# Side-chain swaps in a minibinder against RNA polymerase subunit omega

The target was the bacterial DNA-directed RNA polymerase subunit omega.

Target sequence: MARITVEDCLQQIPNRFLLVMVAAKRTKQLYKGGQPLIENKSNNKRVVHCLREIAAGKVDYEIPARKA

Starting binder sequence: SNVSLEELMQAYYKAMEKGDKKLAVKINRLMNKAAIRILEDLIALAKASPDANSPETKSGIRLLRRLRAQFEDSLKILGDEDDDVDAIMREVQ

Predicted complex (target, then binder):
Amino acid sequence: MARITVEDCLQQIPNRFLLVMVAAKRTKQLYKGGQPLIENKSNNKRVVHCLREIAAGKVDYEIPARKA
Amino acid sequence: SNVSLEELMQAYYKAMEKGDKKLAVKINRLMNKAAIRILEDLIALAKASPDANSPETKSGIRLLRRLRAQFEDSLKILGDEDDDVDAIMREVQ
């Protein structure tokens, strides 16, 4: 059983607001049938699977920028 | 009006560029409230899962609750005011 902490996720995405935004976007993708970035042994754990992907450093993200 | 967390973060950067600390505090409150709403949605999704009682899902819910608590603590410091989102976004422009 792999336990995932806020700290594990913050090591990969070191801004709490950005972490929440990425987690929400990735969870939506997984619910729409998006491809898992690591092995997903249970399709019914999409939120938890998203957190595992983030903690493993597999989720790419962009820092929001001013439109300039 | 439903302004996304991403839009609020962009507005926050703009307020900070202007040196407008009062506006930045108002946007920061909105960002914290938006993050809490998102986390509540994610927790609800995890609790609705058929495996909600599994150790993995319980651990994920605890993670999401701890993260939500951090934003709630930030709101206590910032003050829990009812900001006018539309007025704030207009002022950023």
């Amino acid at each position: 059983m792999a336990r995932i902490t806020v700290e594990d996720c913050l090591q990969q995405i070191p801004n709490r607001f950005l972490l929440v935004m990425v987690a929400a976007k990735r969870t939506k993708q997984l619910y729409k049938g998006g491809q898992p970035l690591i092995e997903n042994k249970s399709n019914n754990k999409r939120v938890v699977h998203c957190l595992r992907e983030i903690a493993a450093g597999k989720v790419d993200y962009e820092i929001p920028a001013r439109k300039a | 009006s439903n302004v996304s967390l991403e839009e609020l973060m962009q507005a926050y950067y703009k307020a900070m560029e202007k040196g407008d600390k009062k506006l930045a505090v108002k946007i920061n409150r909105l960002m914290n409230k938006a993050a809490i709403r998102i986390l509540e949605d994610l927790i609800a999704l995890a609790k609705a899962s058929p495996d909600a009682n599994s150790p993995e899902t319980k651990s994920g819910i605890r993670l999401l609750r701890r993260l939500r608590a951090q934003f709630e603590d930030s709101l206590k410091i910032l003050g829990d005011e009812d900001d006018d989102v539309d007025a704030i976004m207009r002022e950023v422009q």

All structures and binding changes were computed by a model judging predicted interfaces, and none was measured.

## L to V at position 42, D to P at position 51

This variant was a poorer predicted binder than the start, which remained the working design. In binder helix 2, V42 kept target T27 and added A24, but loop residue P51 lost the aspartate's contact with target K45. Removing an acid beside lysine may have hurt, as may valine's weaker helix preference.

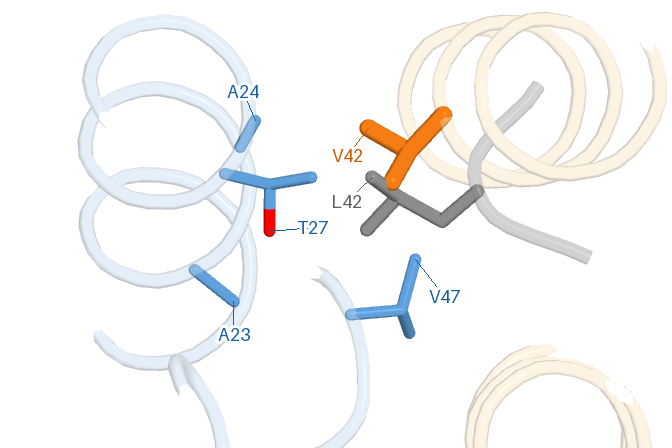
L to V at position 42 near target A23, A24, T27 and V47, with the old side chain gray, the new one orange and target residues blue. Each close-up shows one of several predicted models, with close polar atoms joined by dashes; the discussion ignores those that don't recur across predictions.

## L to A at position 64, L to F at position 67

Predicted binding became far worse, and the binder could not be placed reliably. In helix 3, L64 had touched target L51, while L67 had nestled among target V6, R16, L19 and V20. Shrinking one leucine and enlarging the other probably spoiled a close hydrophobic fit.

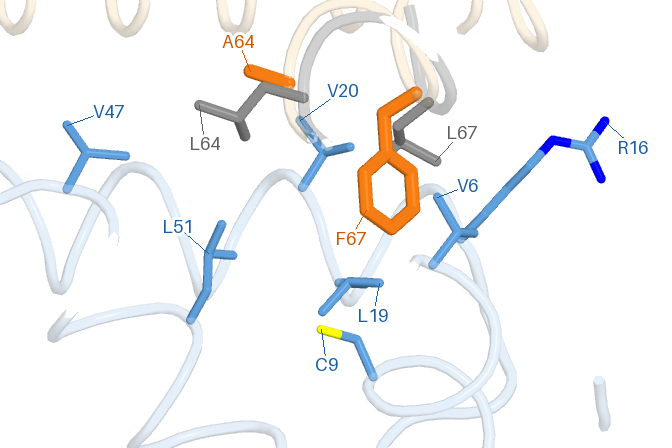
L to A at position 64 and L to F at position 67, near target V6, R16, L19, V20 and L51.

## L to Y at position 42, E to L at position 56

The modelled interface held about level, so neither swap was kept. Binder Y42 retained target T27, reached V47 and hydrogen-bonded to the A24 backbone. Binder L56 exchanged target M1 for A2, I4 and R52 while keeping V48. The extra contacts brought no evident benefit.

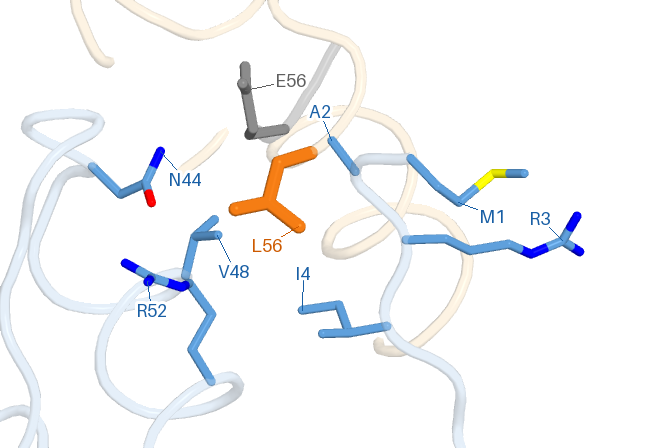
E to L at position 56, near target M1, A2, I4, V48 and R52.

## L to Y at position 63, F to L at position 71

The variant was predicted to bind far worse, with no dependable bound arrangement. Binder L63 had lain against target I4, T5, V6 and L51, and binder F71 against target R16, F17 and V20. Tyrosine may have crowded the first patch, or leucine poorly replaced the ring at the second.

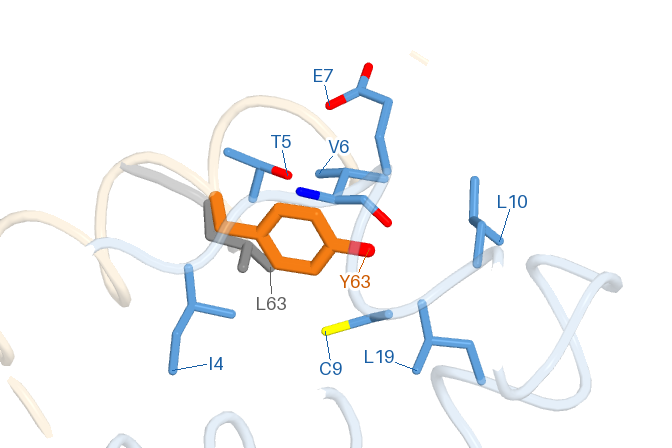
L to Y at position 63, overlaid on the earlier design's pose near target I4, T5 and V6.

## Q to A at position 10, A to S at position 35

The modelled interface improved, and this variant became the working design. In helix 1, A10 only grazed target P64 and A65, where glutamine had rested against P64. In helix 2, S35 kept target V20 but lost F17. These lighter contacts did not explain the gain.

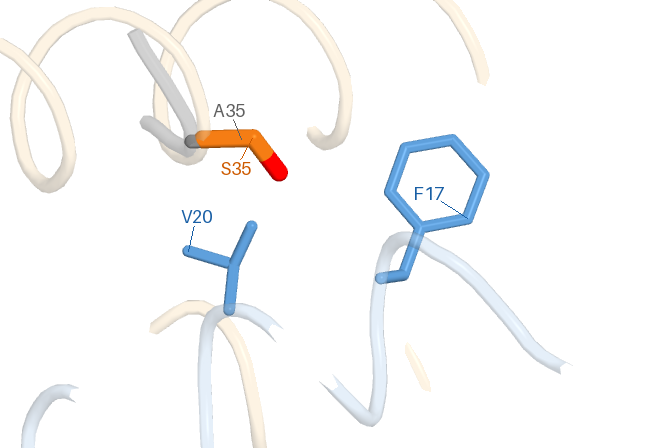
A to S at position 35, beside target F17 and V20.

## A to L at position 10, T to S at position 57

Predicted binding stayed about the same, and the working design stood. Binder L10 met target P64 and A65 more fully, whereas S57 in helix 3 loosened threonine's contact with target V48. The effects may have been small or cancelled out.

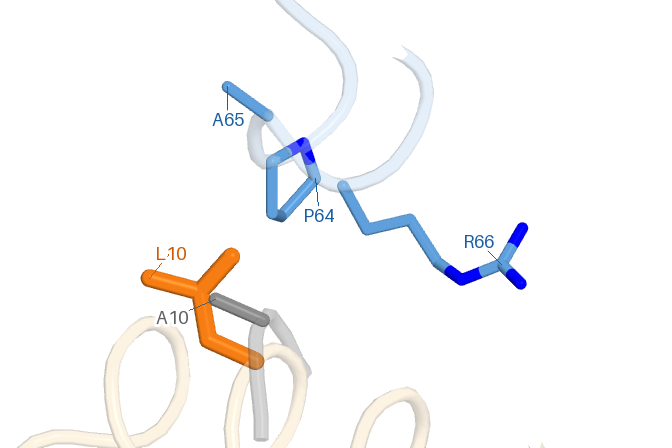
A to L at position 10, beside target P64, A65 and R66.

## R to D at position 66, F to W at position 71

This pair made a far poorer predicted binder. Binder D66 lost arginine's contact with target V6 and its salt bridge to target E7. Binder W71 still met target R16, F17 and V20, but binder S35 and L67 both lost V20. The charge reversal or wedging by the larger ring could have been responsible.

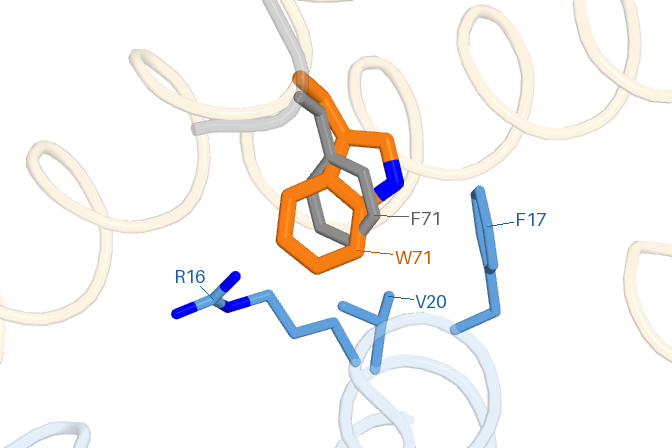
F to W at position 71, against target R16, F17 and V20.

## E to R at position 56, L to G at position 67

The modelled interface deteriorated severely, leaving no trustworthy placement. Binder E56 had only skimmed target N44, V48 and R52, whereas binder L67 had engaged target V6, R16, L19 and V20. Glycine, which removes the side chain and destabilizes helices, seemed the likelier cause, although it was not tested alone.

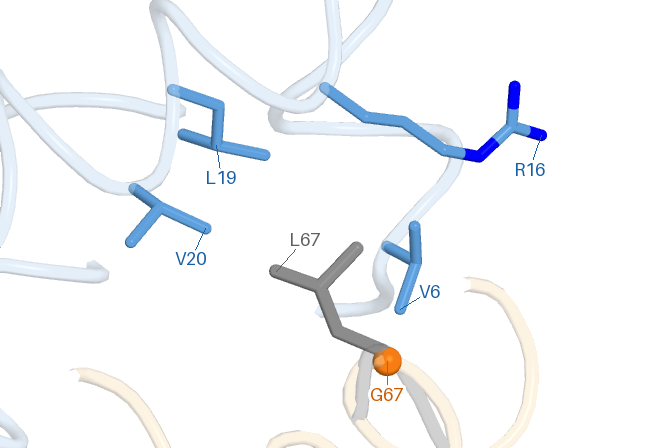
L to G at position 67, overlaid on the earlier design's pose near target V6, R16, L19 and V20.

## L to E at position 39, L to A at position 42

Far worse binding was predicted, and no reliable complex emerged. In helix 2, L39 had covered target V20 and L42 had touched target T27. Putting a charge against valine while shortening a neighbour plausibly disrupted this nonpolar face.

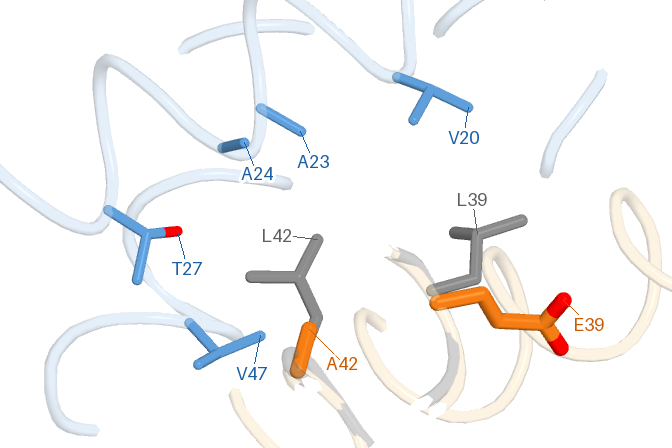
L to E at position 39 and L to A at position 42, overlaid on the earlier design's pose near target V20, A24 and T27.

## T to S at position 57, S to F at position 59

The variant was predicted to bind about as well as the working design and was set aside. Binder S57 merely brushed target V48. Binder F59 touched target R3 just as serine had, so the ring found no new partner.

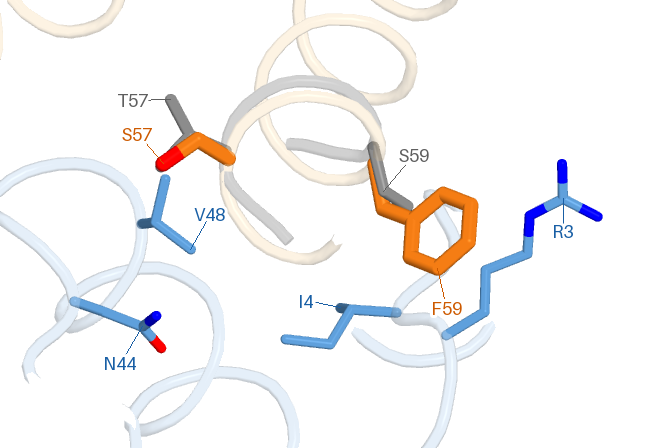
T to S at position 57 and S to F at position 59, near target R3, I4, N44 and V48.

## L to F at position 63, R to H at position 66

The result was a poorer predicted binder. Binder F63 added target C9 to leucine's contacts, but neighbouring binder L64 lost target L51. Binder H66 kept target V6 without the salt bridge to E7. Either ring bulk or the missing charge pair may have outweighed the added contact.

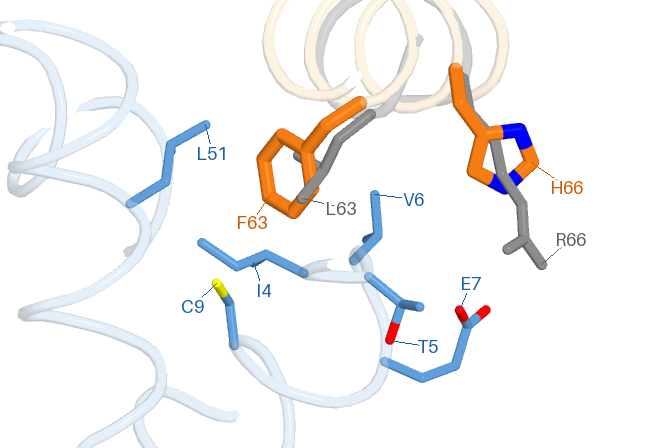
L to F at position 63 and R to H at position 66, near target V6, E7, C9 and L51.

## L to I at position 45, L to M at position 63

The modelled interface was essentially no better or worse, and neither swap was carried forward. Binder I45 kept target Y31 and added V47. Binder M63 reached target C9, while binder Q70 lost its hydrogen bond to target R16. Flexible methionine perhaps fitted where rigid rings had not.

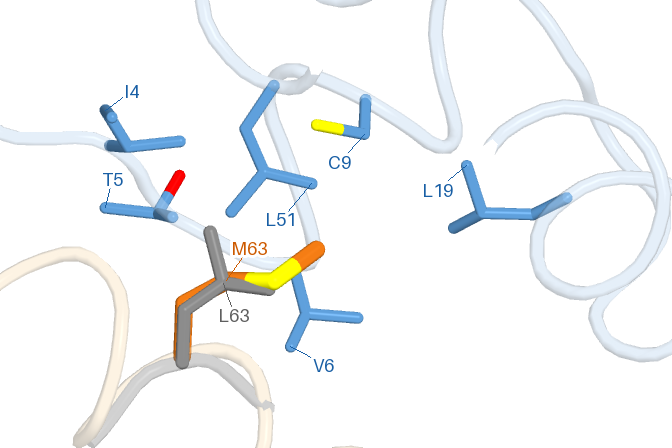
L to M at position 63, among target I4, T5, V6, C9 and L51.

## E to R at position 6, F to Y at position 71

Predicted binding worsened greatly. In helix 1, R6 lost glutamate's salt bridge to target K25. Binder Y71 gained a hydrogen bond to the target R16 backbone, yet binder L5 and S35 lost target V20. Charge repulsion or displacement by the added hydroxyl could have accounted for the decline.

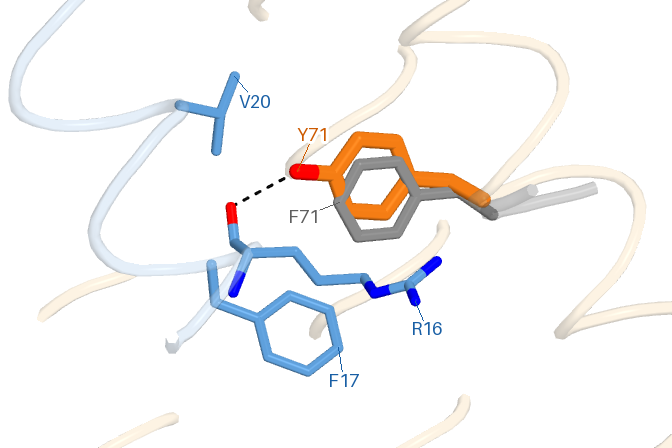
F to Y at position 71, against target R16, F17 and V20.

## S to E at position 49, G to A at position 60

This variant was a better predicted binder and became the working design. Loop residue S49 had lacked a steady partner, but E49 hydrogen-bonded to target Y31 and the backbone of target R46 and V47, and lay against K45. A carboxylate suits the exposed backbone amides at the start of a helix. In binder helix 3, A60 firmed up glycine's faint contact with target V48, so both swaps may have contributed.

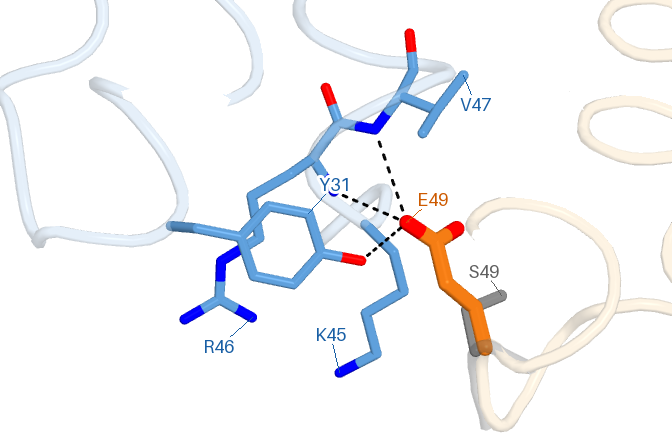
S to E at position 49, beside target Y31, K45, R46 and V47.

## T to S at position 57, F to H at position 71

The modelled interface improved, and both swaps entered the working design. Binder H71 kept target R16, F17 and V20 with a smaller, more polar ring. Binder S57 lightly touched target K45 and V48, and binder S54 gained a hydrogen bond to K45. Earlier pairs containing S57 had changed little, which pointed toward histidine, although serine might have acted differently with binder E49 present.

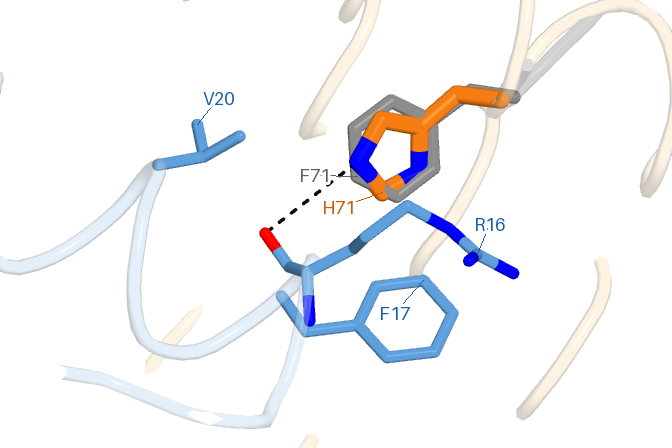
F to H at position 71, against target R16, F17 and V20.

## L to A at position 42, E to S at position 56

The variant was predicted to bind far worse and was dropped. Binder A42 lost target A23, A24 and T27, only grazing V47. Binder S56 lost target M1 and the hydrogen bond to target S42. Binder E49 also lost its backbone hydrogen bonds, suggesting that the shorter side chains unsettled the loop between them.

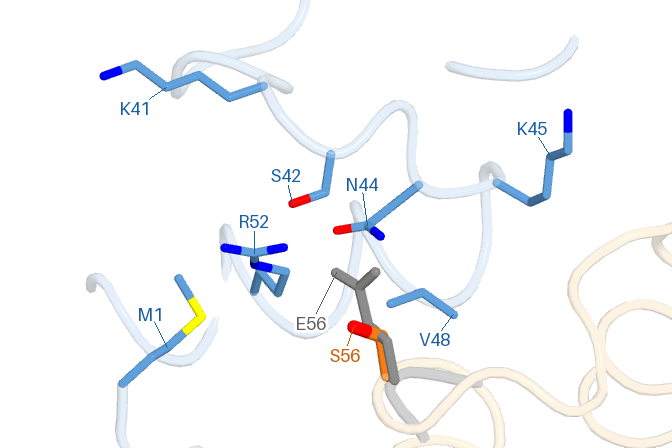
E to S at position 56, near target M1, S42, N44 and V48.

## The final design and what the target wanted

The best design carried Q to A at position 10, A to S at position 35, S to E at position 49, T to S at position 57, G to A at position 60 and F to H at position 71. It was a far better predicted binder than the start, with a confidently modelled interface.

Final binder sequence: SNVSLEELMAAYYKAMEKGDKKLAVKINRLMNKASIRILEDLIALAKAEPDANSPESKSAIRLLRRLRAQHEDSLKILGDEDDDVDAIMREVQ

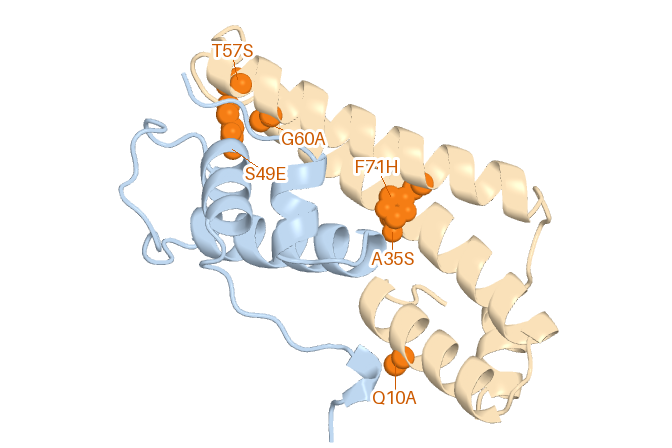
The final complex, with the target pale blue, the binder pale orange and side chains differing from the start as orange spheres.

Because swaps came in pairs, preferences at single positions remained inferences. The predictions favored a hydrophobic centre: binder L39 and L67 around target V20, leucine or methionine at binder position 63 near target V6 and L51, and leucine or tyrosine at binder position 42 against target T27. Around it they favored binder E49 at the target's R46 and V47 backbone, binder A60 against target V48, and binder H71 beside target R16 and F17. Small residues at binder positions 10, 35 and 57 accompanied gains.

The predictions disfavored variants that shortened binder positions 42, 64 or 67, put a charge at 39, placed aromatic rings at 63 or 67, enlarged the ring at 71, or reversed the charge at 6 or 66.